Binder replacements in a nanobody against a Myxococcales glutamine amidohydrolase

The target was protein N-terminal glutamine amidohydrolase from Myxococcales, possibly a single domain of it: MTYAYTPYYCEENVFHLCSDPTLPASTRAAIVVSNALRRVAVAHQRAAPNADAPIIWDYHVLLAAWSVEGWAIWDLDTTLGLPVPLDLYLRASFAYPEGFAPPFDARFRVIPAAQYRSTLCSDRSHMREASGRYRAPPPHWPPIGTGTNLDRFIDMDDDFVGEVVGLAELPAALARLEPSEPTPQ

The starting nanobody, numbered sequentially rather than by an antibody scheme, was: QVQLVESGGGLVQTGDSLRLSCAASGRTSSIAIMGWFRQAPGKERELVAAIRVSSGGTYYADFAKGRFTISRDNAKNMLYLRMSSLKPEDTAVYYCAADGPLFGRTSLDIFDYWGQGTQVTVSS

Predicted starting complex, target first:
């Protein structure tokens, strides 16, 4: 395994992906996926008990990166592959079988990778129970920054960093981050 | 270990308004989401609206948008559904529901606790 990874700490996993030198160097974005109820259904996830069923996350975090081949997604919890072309990832992860009607549409906060790294703080308090125990073992690396602002990334109605869009608008939101042609001078 | 008790149902006429209430008791500190469902005769139970306790974020089914309002009084552990512009097709038993543990869930079974329901009948 070449990627920093701790199960259930997707925001920290993506924090490290944003600076990972093995990914395309051009343009990268973190994508926080959630909704008003913090219940988003995502298909093709390793954590799902059944390969044919989506899992319900309170939020999920992805990395998108641009190359000459287009946008690709690093979702460290997907069974679709690593990376996955943007269009395939979206169609497979958020399009559900006939008769399955998830009640809660996904929203996406799209954040340039440098801004995500400079803004994110997490003291992992969201993973602590009243007893002081963690809901899942924390990462071996140190907490990111001081305190926590994770709830602001997850709240899709908060006027915070990045651009919040729905599924249909996500490709256009990423396209706005693509590199400009160098200006001749 | 969460008990939910609905009230406020009844017989009303088309165009009327009605407010349903749900009192939550027991071990309520673990509840993240509460919601209202309804079940009309011969139909499957369907989600009407839901609210996240901590943030107040809401969801409404398409048939409820613009006519129904979900709200919560956190201090009293009360959930409300204000229904306006009622139609005969809103006739159903309305259920209050609260979520259970999130870990490992699919979208179809996030609600573990249910009230007994309250009948709403809208006459033409």
């Amino acid at each position: 395994m070449t990627y920093a990874y701790t199960p259930y700490y997707c925001e920290e996993n993506v924090f490290h992906l944003c600076s990972d030198p093995t990914l395309p160097a051009s343009t990268r974005a973190a994508i926080v996926v959630s909704n008003a109820l913090r219940r988003v259904a995502v298909a093709h996830q390793r954590a799902a008990p059944n390969a044919d069923a989506p899992i319900i996350w309170d939020y999920h975090v992805l990395l998108a990166a641009w190359s000459v081949e287009g946008w690709a997604i690093w979702d460290l919890d997907t069974t679709l592959g690593l990376p996955v072309p943007l269009d395939l990832y979206l169609r497979a992860s958020f399009a559900y079988p006939e008769g399955f009607a998830p009640p809660f549409d996904a929203r996406f906060r799209v954040i340039p990778a440098a801004q995500y790294r400079s803004t994110l703080c997490s003291d992992r308090s969201h993973m602590r129970e009243a007893s002081g125990r963690y809901r899942a073992p924390p990462p071996h690396w140190p907490p990111i920054g001081t305190g926590t602002n994770l709830d602001r990334f997850i709240d899709m109605d908060d006027d915070f960093v990045g651009e919040v869009v729905g599924l249909a608008e996500l490709p256009a939101a990423l396209a706005r981050l693509e590199p400009s042609e160098p200006t001749p001078q | 270990q969460v008990q939910l008790v609905e009230s406020g149902g009844g017989l009303v006429q088309t165009g009327d308004s009605l407010r349903l209430s749900c009192a939550a008791s027991g071990r309520t500190s673990s509840i993240a989401i509460m919601g209202w469902f309804r079940q009309a005769p011969g139909k499957e139970r369907e989600l009407v609206a839901a609210i996240r306790v901590s943030s107040g974020g809401t969801y409404y089914a398409d048939f409820a948008k613009g006519r129904f309002t979900i709200s919560r009084d956190n201090a009293k552990n009360m959930l409300y559904l204000r229904m306006s512009s009622l139609k005969p097709e809103d006739t159903a038993v309305y259920y209050c529901a609260a979520d259970g543990p999130l870990f490992g869930r699919t979208s179809l079974d996030i609600f573990d606790y249910w009230g007994q329901g309250t009948q709403v009948t809208v006459s033409s």

All structures and binding outcomes described here were predicted by computation, and none came from an experiment.

The first mutant, R105L/T106F/S107Y in the binder's CDR3, was strongly disfavored by the calculation. The original residues had only grazed target P54, I55 and I56. With three bulky, largely hydrophobic side chains in their place, the binder could not be positioned reliably, so no contact explained the loss. The starting design remained the running best.

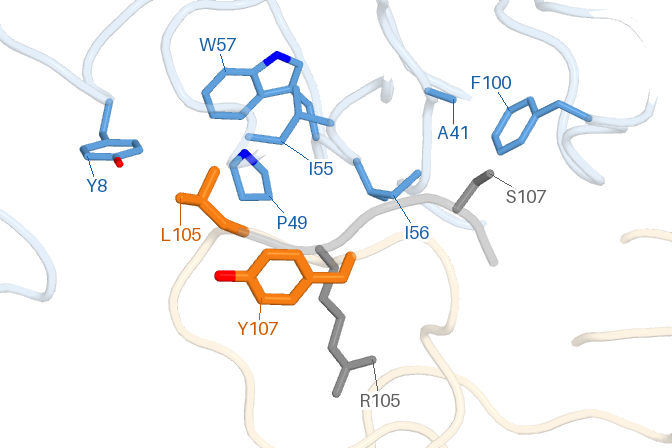
R105L and S107Y are laid onto the earlier pose near target I55 and I56, with old side chains gray, new ones orange and target residues blue. Each close-up shows one of several predicted models, with close polar atoms joined by dashes; the description keeps to bonds found in a majority of the models.

G100R, also in CDR3, underperformed in silico. The glycine had made no steady contact, and the arginine only brushed target R39. The pose shifted, separating binder I33 from target R39 and loosening binder R52 against target L37. Bringing another positive charge toward R39 may have caused the movement.

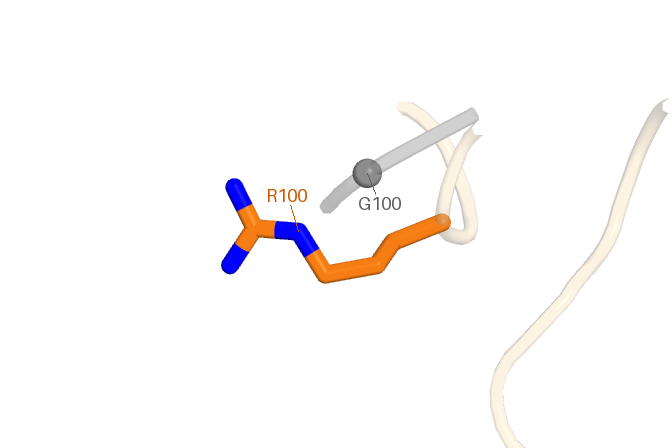
G100R is shown with the old binder laid onto the new pose.

R52D/L102Q was predicted to be severely damaging. Binder R52, in CDR2, had hydrogen-bonded to the backbone of target L37 while lying close to target R38 and R39, and binder L102 had rested against target R39, I56 and D58. Aspartate would in principle complement those arginines, but no dependable pose emerged, and the two replacements could not be judged separately.

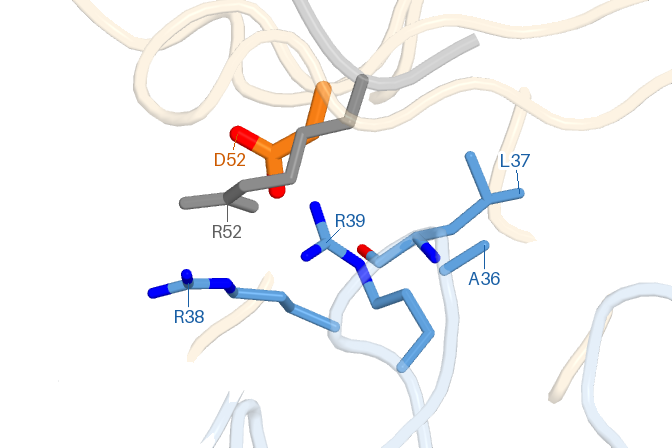
R52D is shown with target A36, L37, R38 and R39.

With I33V/S107K, the modelled interface deteriorated sharply. Binder I33, in CDR1, had sat against target L37 and R39, which the shorter valine scarcely reached, while the lysine, like the serine, only skimmed target I56. The pose moved, and the hydrogen bond from binder R52 switched from the backbone of target L37 to that of A36. Lost packing or added positive charge could have been responsible.

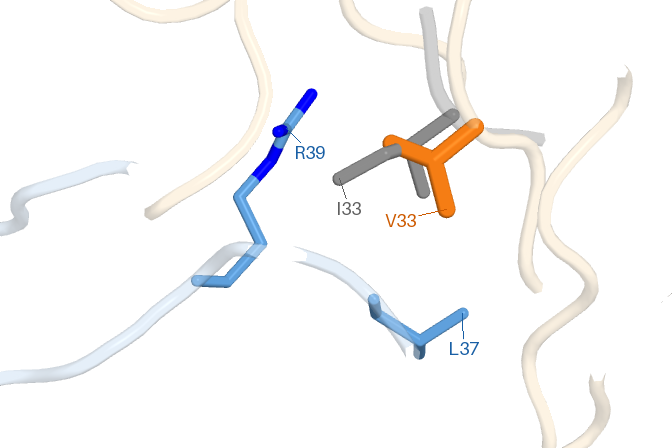
I33V is shown beside target L37 and R39.

The predicted effect of D99W/L108A was strongly negative. These CDR3 replacements removed the acid that formed a salt bridge with target R39 and shortened the leucine that lay against target F100. Either loss could have mattered, but the mutant had no trustworthy pose to examine.

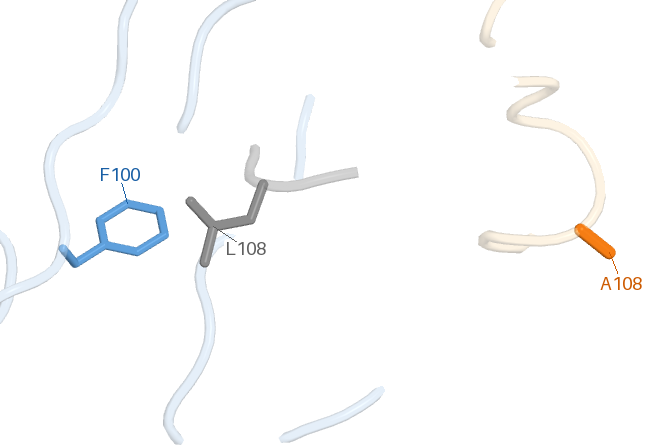
L108A is laid onto the earlier pose beside target F100.

R52H/P101E/F103L outperformed the starting design in silico and became the running best. Binder H52 stayed against target L37 and R38, giving up the backbone hydrogen bond but, being mostly neutral, probably easing charge repulsion. E101 came just within reach of target R135, where proline had made no steady contact, and L103 kept the contact with target Y8 while adding M127 and R135. The backbones of binder G100 and L102 gained hydrogen bonds to target R39 and R135, respectively. Binder Y59 gained target P102 but lost its hydrogen bond to P103, and both it and binder L47 left target F104. No single replacement could be credited from this mutant alone.

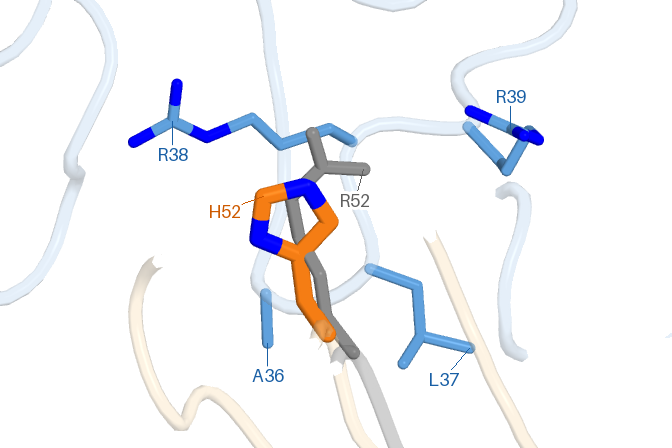
R52H is shown with target A36, L37, R38 and R39.

I33D/L108V was heavily disfavored by the calculation. It put a charge where isoleucine had met target L37 and R39, and shortened the side chain that reached target F100. No reliable complex was obtained. Aspartate may have suited the nonpolar L37 poorly despite the nearby arginine, though the valine could also have been at fault.

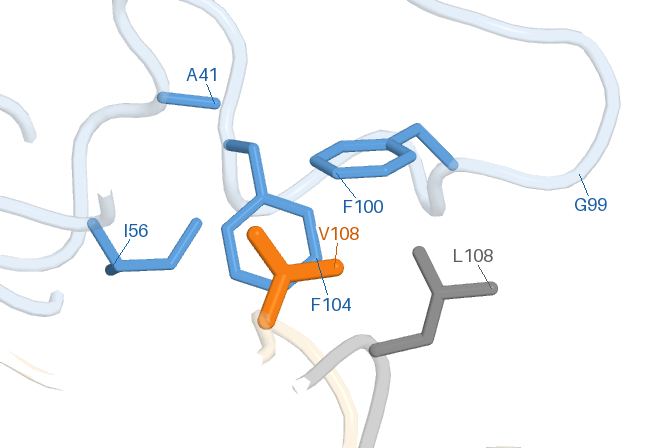
L108V is laid onto the earlier pose among target I56, F100 and F104.

H52K/G104Q underperformed the running best by a wide margin in silico. Lysine restored a positive charge where histidine had touched target L37 and R38, and glutamine replaced a glycine at the fringe of target I55, I56 and W57. Repulsion and crowding were both plausible, but the binder's placement was too uncertain to tell.

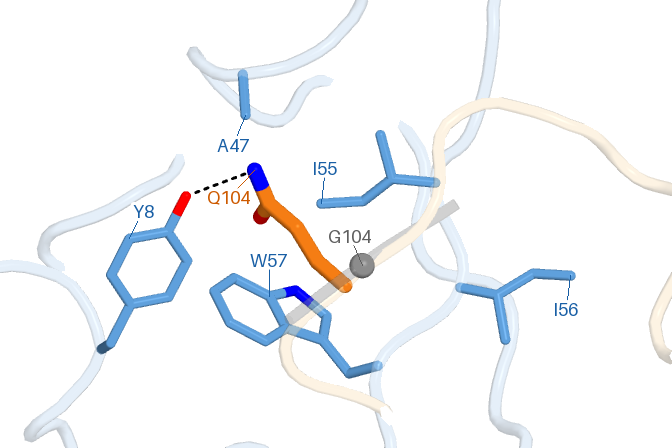
G104Q is shown near target Y8, I55, I56 and W57.

G100Q was predicted to be advantageous and was carried forward. Binder position 100 made the same backbone hydrogen bond to target R39 before and after, so the contacts did not explain the gain. Glutamine may have restrained the loop more than glycine did, without the charge that arginine had brought earlier.

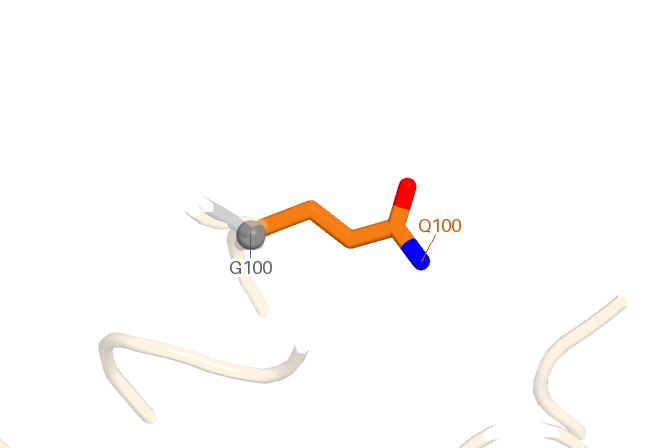
G100Q is shown with no target residue close enough to be drawn.

For L103I/T106I, the predicted effect was negative. Binder I103 retained target Y8 and R135 but lost M127, while I106 added target A48 to the threonine's contact with P49. Leucine's branching may have fitted position 103 better, although that replacement was not tested alone.

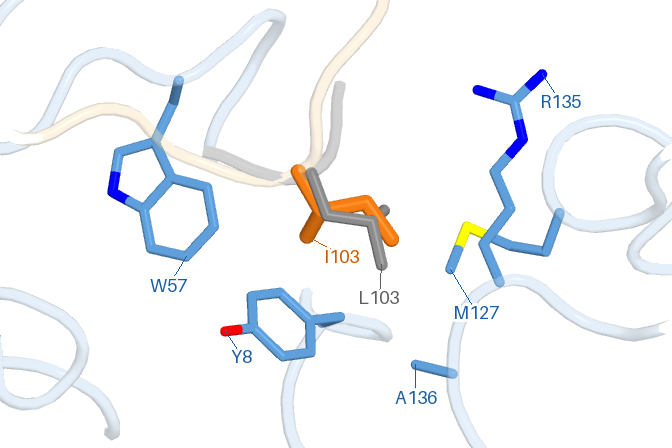
L103I is shown among target Y8, M127 and R135.

S55Q/I110V was disfavored by the calculation. In CDR2, the serine had hardly reached target A36 and R38, whereas glutamine hydrogen-bonded to R38 and lay against it and D155. Binder E101 also settled against target R135. The valine, however, lost the isoleucine's contacts with target R39 and F104, which suggested that the new polar contacts did not repay the lost packing.

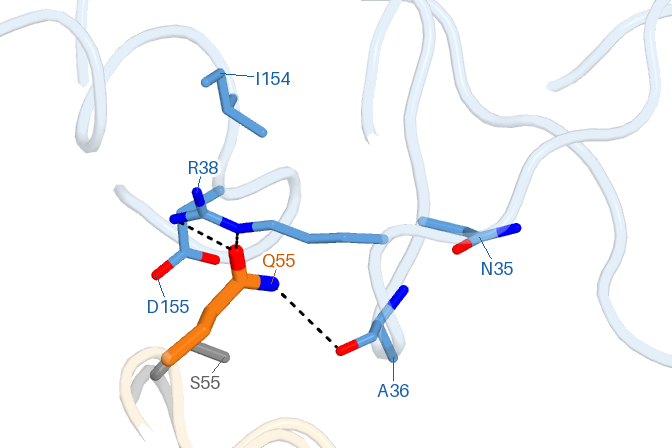
S55Q is shown near target A36, R38 and D155.

Y59L made the modelled interface deteriorate. The CDR2 tyrosine had covered target L37, P102 and P103. Leucine kept L37 and reached target F104, but it left both prolines and the pose shifted. Aromatic rings stack well against proline, so the flat ring probably offered something that hydrophobicity alone could not.

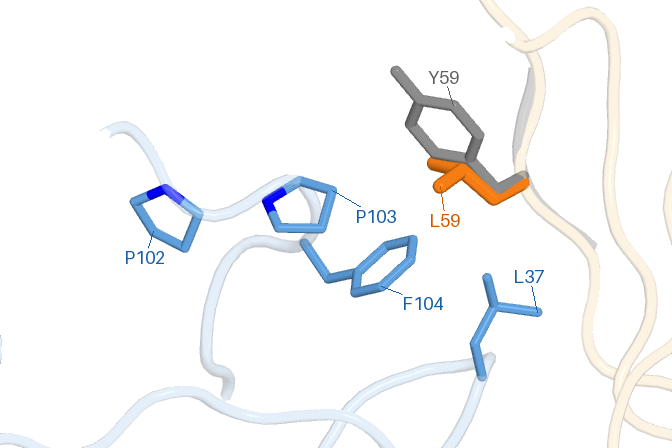
Y59L is shown with target L37, P102, P103 and F104.

A50M/D99Q/S107F was predicted to be highly damaging. Methionine added target F104 to the alanine's contact with L37, and phenylalanine only grazed target I56 and F100. Glutamine reduced the salt bridge with target R39 to a hydrogen bond. Binder Y59, L108 and I110 also lost target P102, F100 and R39, respectively. The missing charge, disruption by the larger side chains, or both could have accounted for the result.

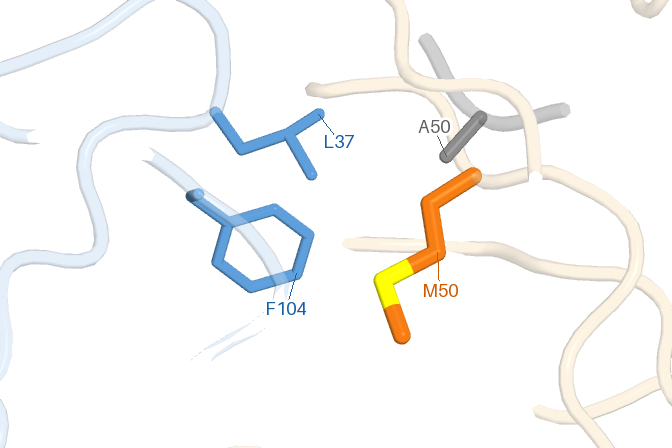
A50M is shown beside target L37 and F104.

H52R/G57S had a strongly negative predicted effect. Arginine recovered the hydrogen bond to the backbone of target L37, but it lost the histidine's packing there and again lay near target R38 and R39. Binder R105 also moved against R39, adding to the cluster of like charges. Position 57 stayed peripheral, with glycine skimming target A36 and L37 and serine only A36.

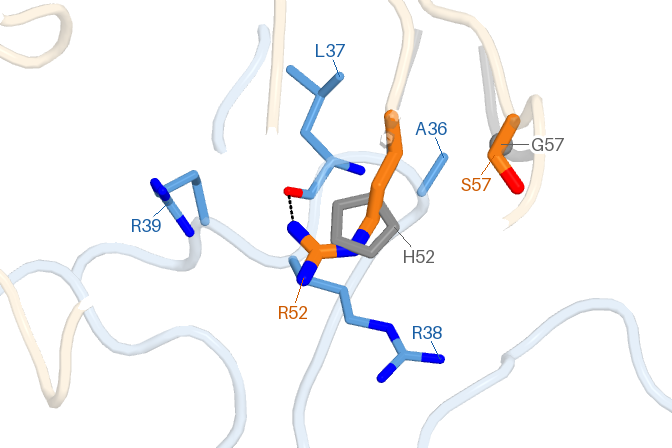
H52R and G57S are shown with target A36, L37, R38 and R39.

With D99E/G104V, the modelled interface improved, and both replacements entered the running best. Glutamate preserved the salt bridge with target R39, and valine nestled against target Y8 and I55, where glycine had offered little surface. Binder E101 closed onto target R135, and binder L108 moved from target F100 to F104, while binder L103 lost target M127 and binder I110 lost target R39. Adding nonpolar contact while keeping the charge pair was a plausible explanation, though neither replacement was isolated.

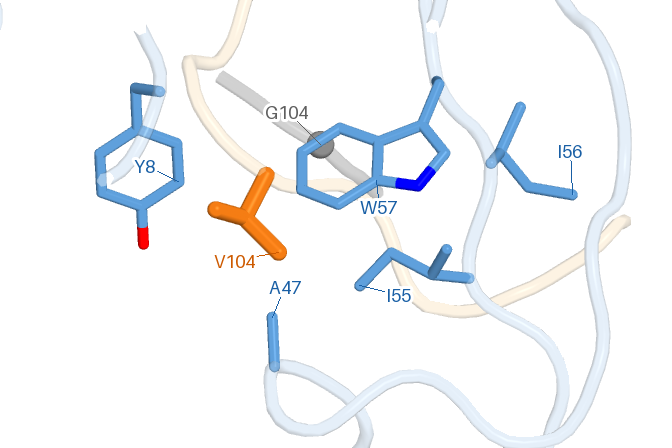
G104V is shown among target Y8, I55, I56 and W57.

H52R alone greatly underperformed the running best in silico. Arginine kept the histidine's contacts with target L37 and R38 and added the hydrogen bond to the L37 backbone, but its charge again sat near R38 and R39, and binder R105 also approached R39. Binder L108 lost target I56 and F104, although binder I33 and L103 regained target L37 and M127, respectively. This isolated the preference for histidine over arginine and suggested that repulsion outweighed the extra hydrogen bond.

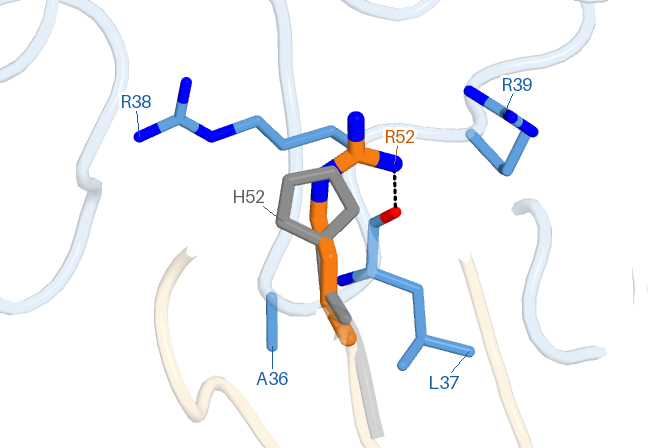
H52R is shown beside target A36, L37, R38 and R39.

The best design overall carried R52H/D99E/G100Q/P101E/F103L/G104V, far outperformed the start in silico and had a confidently predicted interface: QVQLVESGGGLVQTGDSLRLSCAASGRTSSIAIMGWFRQAPGKERELVAAIHVSSGGTYYADFAKGRFTISRDNAKNMLYLRMSSLKPEDTAVYYCAAEQELLVRTSLDIFDYWGQGTQVTVSS

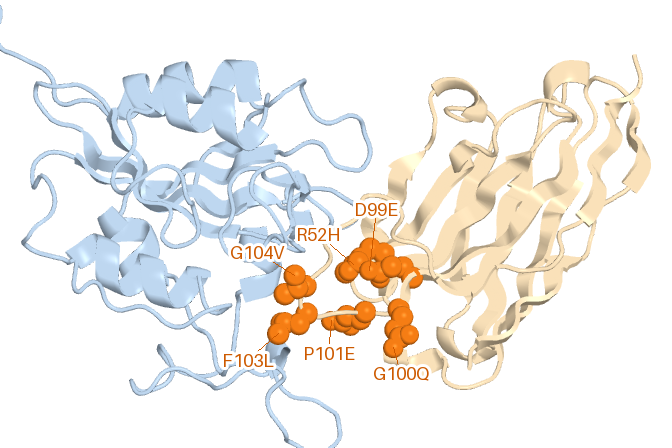
The whole final complex is shown with the target pale blue, the binder pale orange and the side chains that differ from the start as orange spheres.

Taken together, the predictions favored a binder that met the target's arginines with acidic or neutral groups. In the best design, binder E99 formed a salt bridge with target R39, binder E101 formed another with target R135, and binder H52 lay against target L37 and R38. Single replacements supported histidine over arginine at 52, glutamine over glycine at 100, and tyrosine over leucine at 59, where the ring covered target L37, P102 and P103.

The favored interface also had closely fitting nonpolar side chains, although the evidence for these came from combined replacements. Binder L103 and V104 met target Y8, binder L108 and I110 met target F104, and binder I33 lay against target R39. The backbones of binder L102 and R105 added hydrogen bonds to target R135 and I56, respectively.

The calculation disfavored every mutant that introduced a positive charge at binder position 52 or 100, removed the acid at 99, shortened I33, L108 or I110, or enlarged S107, though most of these changes had partners that could share the blame. An extra hydrogen bond did not improve predicted binding when it came with like charges close together or with the loss of the packing at binder I110.